Replacing residues in a nanobody against an IstB-like ATP-binding domain

The surface considered here is a mostly helical stretch of an IstB-like ATP-binding domain-containing protein from Bacillaceae. It mixes histidines, glutamines and charged residues with exposed hydrophobic side chains. The binder is a nanobody (VHH) of 120 residues.

The target sequence, which may be one domain of the protein, is: MMNELMIERLKKLGWYHAAHQLDHLLEDASRDNVSYSEFLNTIVLQEIEYQESQQLEKRMKRAKLPYMKTIHDFDFSFQPSISKKG

The starting nanobody is: EVQLVESGGGLVQPGGSLRLSCTTSTSIYLIYTLGWYRQAPGKQRELVASIRALGRTNYADSMKGRFTISRDNARNTVFLEMNNLTTEDTAVYYCNALVYISVRSKTDYWGQGTQVTVSS

This is the structural model for those sequences.
């Protein structure tokens, strides 16, 4: 199911996570008979969490937190999962 | 990128039980499908169980009734409870996250795996 107009409207609101997931979540909700309330709550919660994570990421980049610890003395043990990949 | 860390594997006797855990670096609300896969030596990786964002679970036919997938959204953790284990369940168990990064583009992220060994 293609919901192109609704996707455009979500993007105009800045709800990019919802726009990316809409078709797939609608298909799942229809298949699984998910209530309208549960579906709407899921979409809204996901967008709230996405936008909060984007705001945090922007603040960390603006503060240059990784660069202030970085280049020569970055502590990879500070974030073990990330340092194991490095 | 989504980082996944499995735990809870180990050695268990036939008929025993284990509970695997997988923590994610991203809120599991943002992950479309969380799943457990396994791979025994010399075999292909196979689906064990999965859970979707809206709560629907899916199990491979051979795992039905013995294994249960669940999640704790507040702790960003997905679980696999395994009961009545046999030697055929010996494998490395992997956590998987499927994420849509755009309307039509998806990607998978994998953990490092946790070993489950069923042996008397």
């Amino acid at each position: 199911m293609m919901n192109e107009l609704m996707i455009e409207r979500l993007k105009k609101l800045g709800w990019y996570h919802a726009a990316h997931q809409l078709d797939h979540l609608l298909e799942d909700a229809s298949r699984d008979n998910v209530s309208y309330s549960e579906f709407l709550n899921t979409i809204v919660l996901q967008e709230i969490e996405y936008q909060e994570s984007q705001q945090l990421e922007k603040r960390m980049k603006r503060a240059k937190l990784p660069y202030m610890k970085t280049i020569h003395d970055f502590d990879f043990s500070f974030q073990p999962s990330i340092s194991k990949k490095g | 990128e989504v980082q996944l860390v499995e735990s809870g594997g180990g050695l268990v006797q036939p008929g025993g039980s284990l509970r695997l855990s997988c923590t994610t670096s991203t809120s599991i609300y943002l992950i479309y499908t969380l799943g457990w896969y396994r791979q025994a030596p010399g075999k292909q990786r196979e689906l064990v169980a999965s859970i979707r964002a809206l709560g629907r679970t899916n199990y491979a036919d051979s795992m039905k009734g013995r294994f249960t997938i669940s999640r704790d959204n507040a702790r960003n953790t997905v679980f696999l409870e395994m009961n009545n284990l046999t030697t055929e369940d010996t494998a490395v168990y992997y956590c998987n996250a499927l994420v849509y990064i755009s309307v039509r583009s998806k990607t998978d992220y994998w953990g490092q795996g946790t070993q489950v060994t069923v042996s008397s």

Numbering runs sequentially along each chain, without an antibody scheme. All structures and binding effects are computed, and none comes from an experiment. Each trial makes replacements in the best design so far, called the reference, and is compared with it. The first reference is the starting nanobody, which has no reliably modelled position on the target.

Trial 1 makes Y29F in CDR1 and Y100F in CDR3, and predicted binding is reduced. Each replacement removes a hydroxyl while keeping an aromatic ring. Neither design docks convincingly, so no particular contact can be blamed.

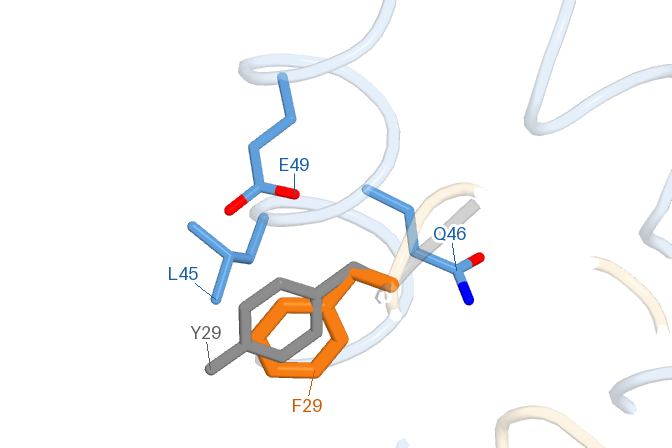
Y29F is shown with target L45, Q46 and E49, with the old side chain gray, the new one orange and target residues blue. The close-ups each come from a single predicted structure, whose polar contacts are dashed; the discussion ignores those that don't recur across predictions.

Trial 2 pairs Y29F with V103I in CDR3. The modelled interface deteriorates. Isoleucine adds a little hydrophobic bulk to the loop, but the nanobody's placement remains uncertain.

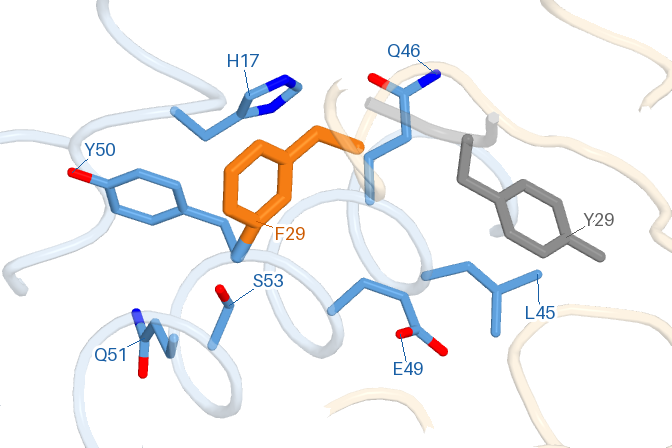
Y29F is shown with target residues including H17, L45, Q46, E49 and Y50.

In trial 3, R52F in CDR2 and S102I in CDR3 reduce predicted binding. A charged and a polar side chain both become hydrophobic, yet the extra nonpolar surface finds no dependable place on the target.

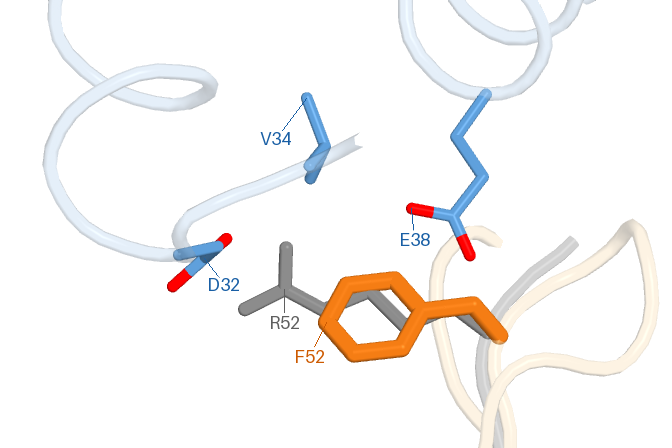
R52F is shown with target D32, V34 and E38, with the old binder laid onto the new pose.

Trial 4 combines Y32E in CDR1 with Y100F, and the modelled interface deteriorates. One tyrosine becomes a flexible acid and the other loses its hydroxyl. There is still no settled complex from which to read a cause.

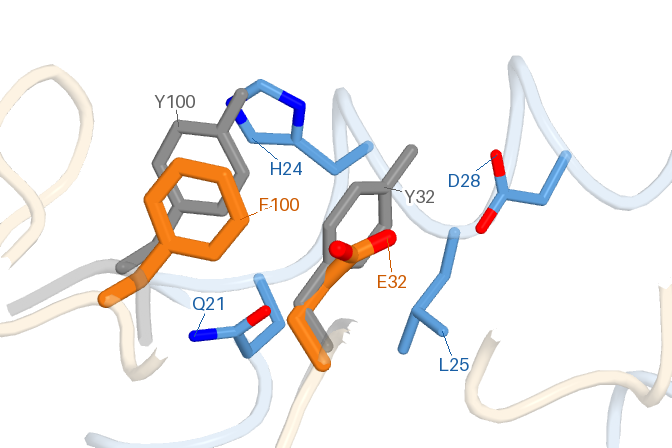
Y32E and Y100F are shown with target Q21, H24, L25 and D28.

With L30D in CDR1 and R104K in CDR3, trial 5 has reduced predicted binding. The first puts a negative charge in place of a hydrophobic side chain, while the second keeps a positive one. The docking is too doubtful to separate their effects.

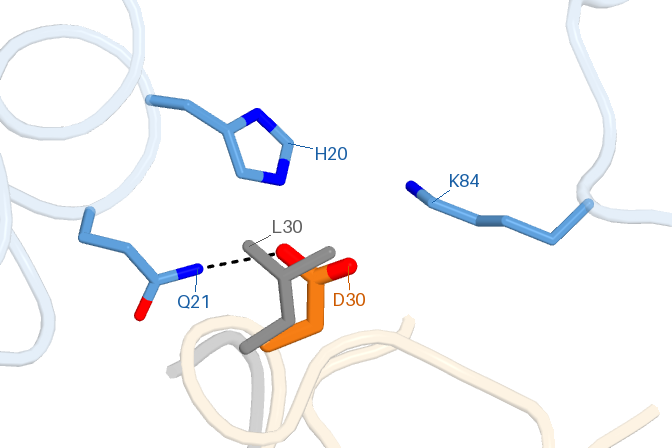
L30D is shown with target H20, Q21 and K84, with the old binder laid onto the new pose.

Trial 6 makes Y29F together with L54E in CDR2. Predicted binding is reduced. Another leucine has become an acid, and again the model offers no trustworthy contacts to explain the result.

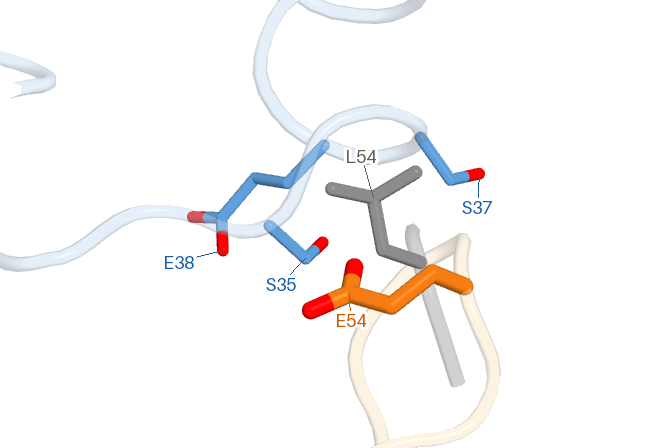
L54E is shown with target S35, S37 and E38, with the old binder laid onto the new pose.

Trial 7 introduces S27Q in CDR1, with Y100V and S102K in CDR3, and the modelled interface deteriorates. Two serines grow into long polar side chains and a ring is lost, without fixing the nanobody in place.

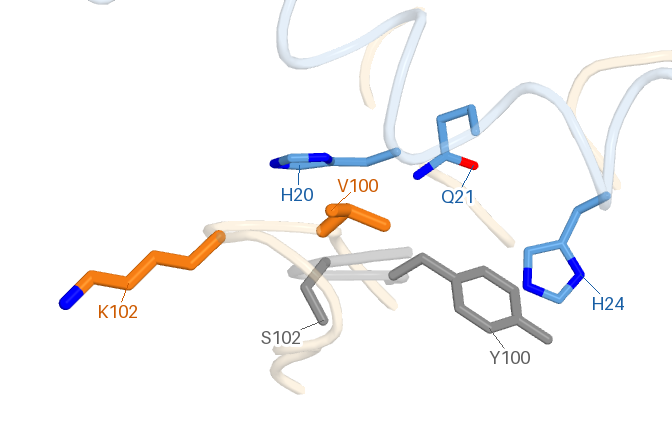
Y100V and S102K are shown with target H20, Q21 and H24.

In trial 8, Y29S and the CDR2 replacement R56S reduce predicted binding. Serine has far less reach than either original residue, although the unresolved orientation leaves open whether that matters.

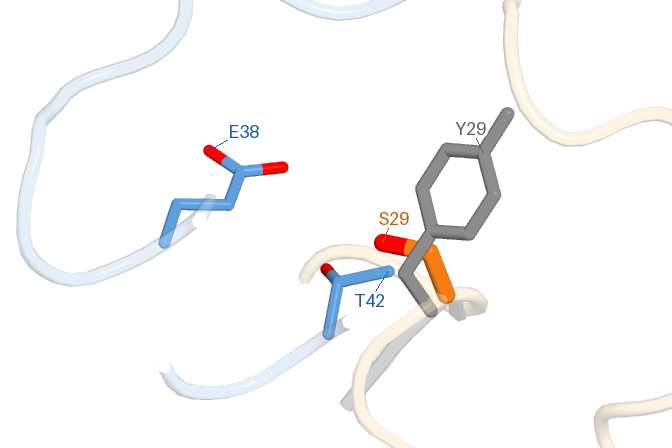
Y29S is shown with target E38 and T42, with the old binder laid onto the new pose.

Trial 9 makes Y29W and S102G, leaving predicted binding essentially unchanged. Contacts can now be read, however. Binder W29 rests against target L45 and E49 and forms a backbone hydrogen bond with target Q46, while binder G102 only grazes target H20. A defined pose does not by itself bring a gain, and the starting nanobody remains the reference.

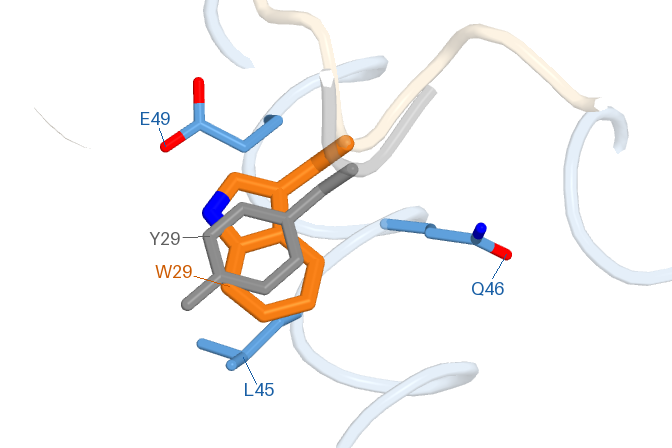
Y29W is shown with target L45, Q46 and E49.

Trial 10 combines Y29R, L54F and the CDR3 replacement D108E. The modelled interface improves. Where the reference has no settled pose, binder R29 now lies along target L45 and E49, makes a backbone hydrogen bond with target Q46 and forms a salt bridge with that same E49. Arginine suits such a spot because its chain can cover a leucine while its charged tip meets an acid.

Binder F54 settles among target L25, D28, A29, V34, F39 and T42, a largely nonpolar patch suited to an aromatic ring. Binder E108 makes no persistent contact. R29 and F54 are therefore the likelier contributors, though the trial does not separate them. All three replacements are carried into the new reference.

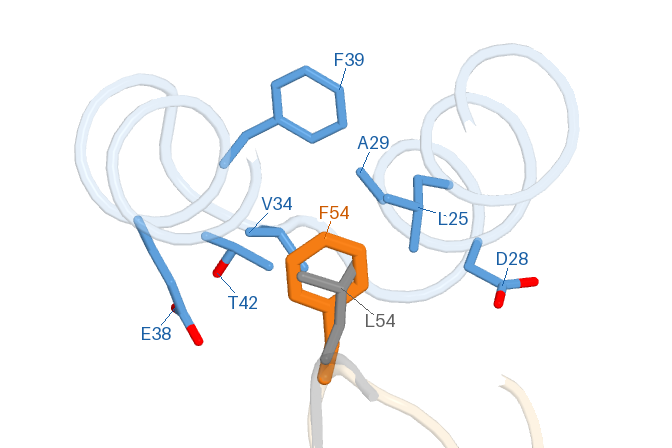
L54F is shown with target L25, D28, A29, V34, E38, F39 and T42.

Trial 11 makes Y32W and the CDR2 replacement A53L, and predicted binding is reduced. Binder Y32 lies against target H24, L25 and D28 and hydrogen-bonds to the aspartate. Tryptophan keeps the packing but loses that bond. Binder A53 only brushes target L25 and Q46, and leucine extends this to D28 and T42 without making firm contact. The nanobody also shifts, and its V103 leaves target I7. The added bulk may displace the loops without repaying the lost hydrogen bond.

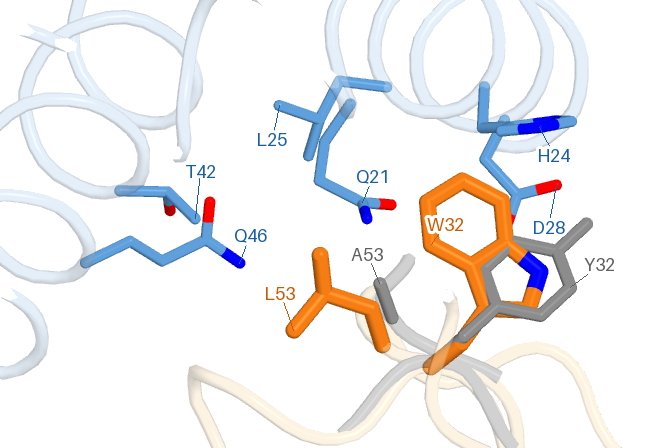
Y32W and A53L are shown with target residues including H24, L25, D28 and T42, with the old binder laid onto the new pose.

In trial 12, R29Y and L30M make the modelled interface deteriorate sharply. In the reference, binder R29 has its salt bridge and binder L30 packs against target H17, Q46 and Y50. The variant can no longer be placed with confidence. Restoring tyrosine removes the charge that pairs with target E49, a plausible cause, but the more flexible methionine may share responsibility.

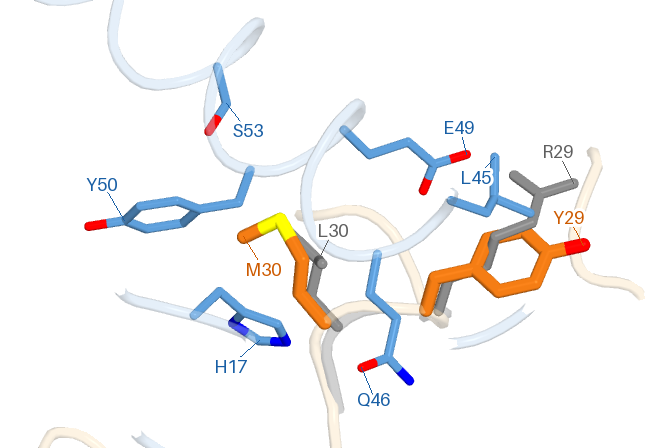
L30M and R29Y are shown with target H17, L45, Q46, E49, Y50 and S53.

Trial 13 brings together R56I, Y100L and S102N. Predicted binding is greatly reduced, and the pose becomes unreliable. Binder R56 forms a salt bridge with target D32 in the reference, despite the like charge of target R31 nearby, and isoleucine cannot supply that pairing. Binder Y100 packs against target H24 and has a backbone hydrogen bond with target Q21, while binder S102 hardly reaches target H20. Losing the charge and the ring probably matters most, though neither is tested alone.

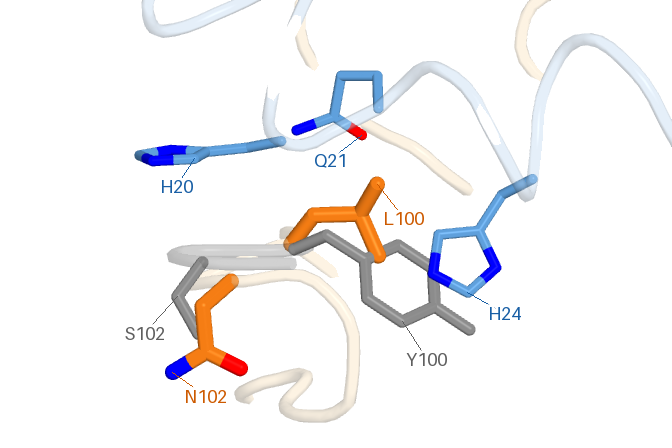
Y100L and S102N are shown with target H20, Q21 and H24, with the variant laid onto the earlier design's pose.

Trial 14 makes R52E and A53F, and the modelled interface deteriorates severely, with no dependable pose left. Binder R52 normally forms a salt bridge with target D28, close to target R31. Glutamate might suit that arginine, but it would face the aspartate with a like charge. Phenylalanine also puts a large ring where binder A53 just skims target L25 and Q46. Repulsion, crowding or both could explain the loss.

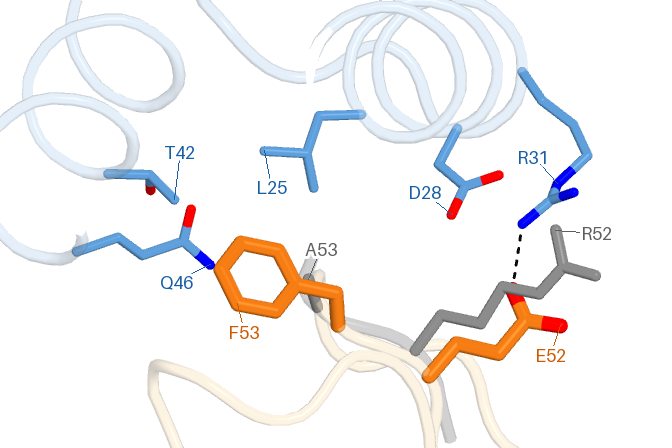
R52E and A53F are shown with target L25, D28, R31, T42 and Q46.

With L30I and V103S, trial 15 improves predicted binding. Binder I30 keeps leucine's packing against target H17, Q46 and Y50, and adds contact with target E49 and a backbone hydrogen bond with target H17. Binder S103 gives up valine's contact with target I7 and gains a backbone hydrogen bond with target H24. Because both new bonds involve backbone, the replacements may work by letting the loops sit more favorably. The pair is kept in the new reference.

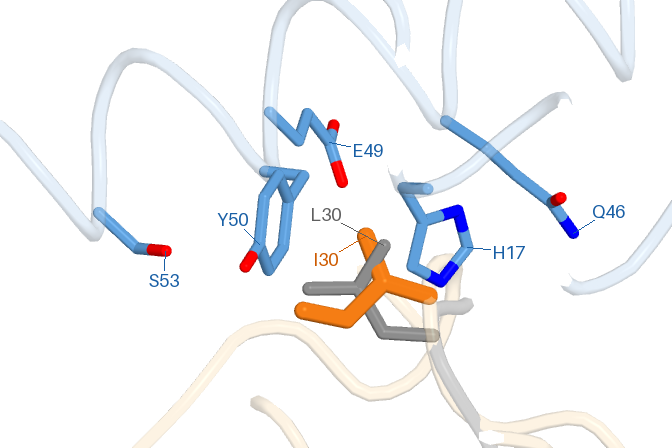
L30I is shown with target H17, Q46, E49, Y50 and S53.

Trial 16 makes F54L and the CDR3 replacement V99E. Predicted binding is reduced. Binder F54 spans its patch out to target E38 and F39, and leucine reaches neither. Binder V99 lightly touches target H17 and Q21, whereas glutamate grazes only the glutamine, and binder I30 stops packing against H17. The thinner coverage suggests that the ring at binder position 54 is useful, although the new charge may also carry a cost.

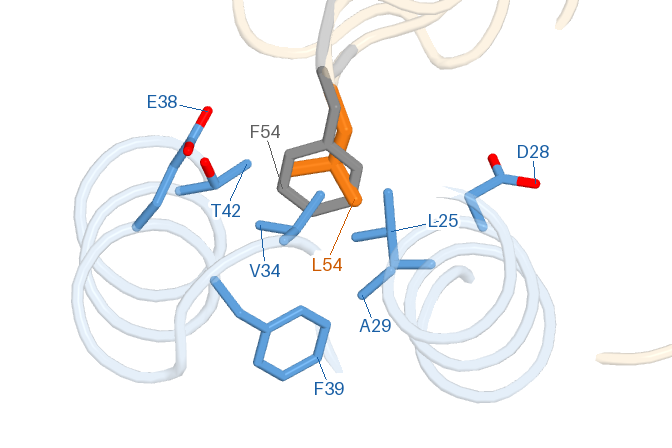
F54L is shown with target L25, D28, A29, V34, E38, F39 and T42.

In trial 17, I30S and V99R greatly reduce predicted binding. Binder S30 keeps the backbone hydrogen bond with target H17 but loses isoleucine's packing against target H17, Q46, E49 and Y50. Binder R99 reaches further than valine and lies against target H17 and Y50, and the nanobody shifts. Covering some of the same surface with a long, charged residue appears to be a poor substitute for a compact hydrophobic one.

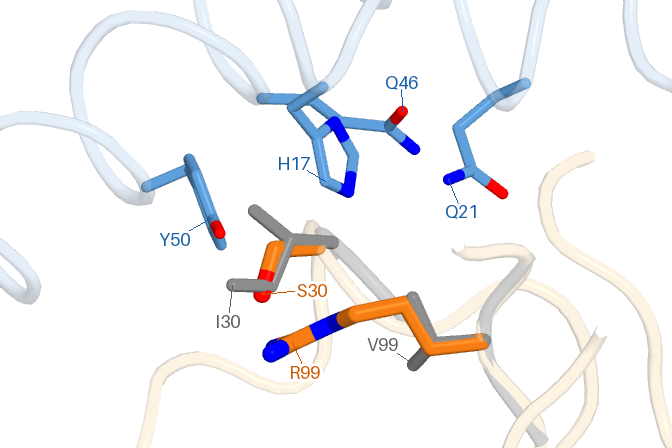
I30S and V99R are shown with target H17, Q21, Q46 and Y50, with the old binder laid onto the new pose.

Trial 18 makes I30V and F54W, and predicted binding is about unchanged. Binder V30 no longer packs against target H17, but keeps its backbone hydrogen bond there and its other neighbors. Binder W54 covers the same patch as phenylalanine and adds a hydrogen bond with target T42. A small loss and a small gain may cancel, or both replacements may be nearly neutral. The reference stays as it is.

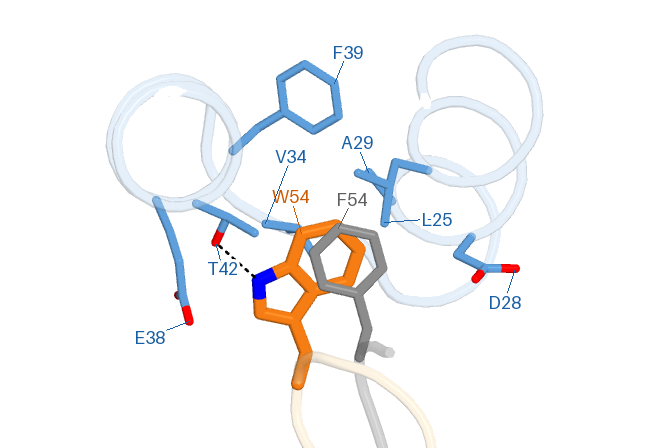
F54W is shown with target L25, D28, A29, V34, E38, F39 and T42.

Trial 19 combines I31F in CDR1 with V99I, and the modelled interface improves. Binder I99 packs against target H17, which valine only brushes. Binder position 31 has no steady target contact before or after, so any effect there is probably indirect. Elsewhere, binder R29 takes up packing against target Q46 as binder I30 gives it up, binder R56 comes to rest against target R31, and binder Y100 gains target H20. These adjustments suggest a closer overall fit that cannot be assigned to either replacement alone. Both are carried forward.

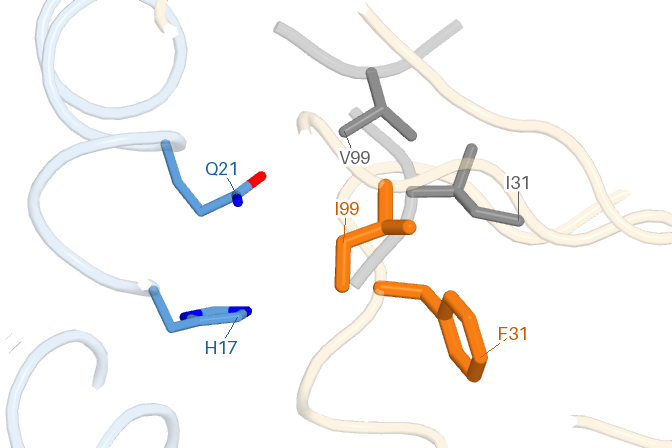
V99I and I31F are shown with target H17 and Q21.

The design from trial 19 is the best overall. It carries Y29R, L30I, I31F, L54F, V99I, V103S and D108E. Its interface is confidently modelled, and predicted binding is greatly improved over the start.

Its sequence is: EVQLVESGGGLVQPGGSLRLSCTTSTSIRIFYTLGWYRQAPGKQRELVASIRAFGRTNYADSMKGRFTISRDNARNTVFLEMNNLTTEDTAVYYCNALIYISSRSKTEYWGQGTQVTVSS

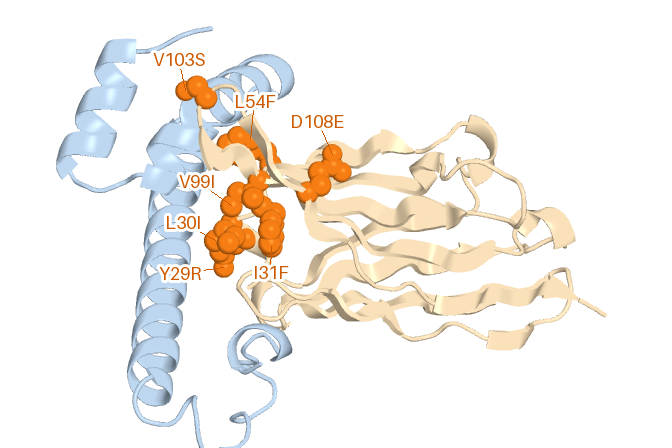
The final complex is shown with the target pale blue, the binder pale orange and the side chains that differ from the start as orange spheres.

For this target, the predictions favor hydrophobic packing flanked by positive charges that meet its acids. Binder position 54 suits an aromatic ring over target L25, A29, V34 and F39, with phenylalanine retained and tryptophan apparently tolerated. Positions 30 and 99 suit branched hydrophobic side chains beside target H17, with isoleucine at both in the best design. Arginines at binder positions 29, 52 and 56 pair with target E49, D28 and D32, respectively. Binder S27 adds a hydrogen bond to target E49, and binder Y32 supplies both a ring and a hydrogen bond at target D28. In the nanobody's CDR3, Y100 covers target H20 and H24, while Y100, I101 and S103 make backbone hydrogen bonds with target Q21, H20 and H24, respectively.

The predictions weigh against removing those arginines, replacing the binder's tyrosines at 32 and 100, enlarging its A53, putting a charge at its position 99, or making its position 30 small and polar. Every trial combines replacements, so these preferences are inferences from recurring contacts and shared outcomes.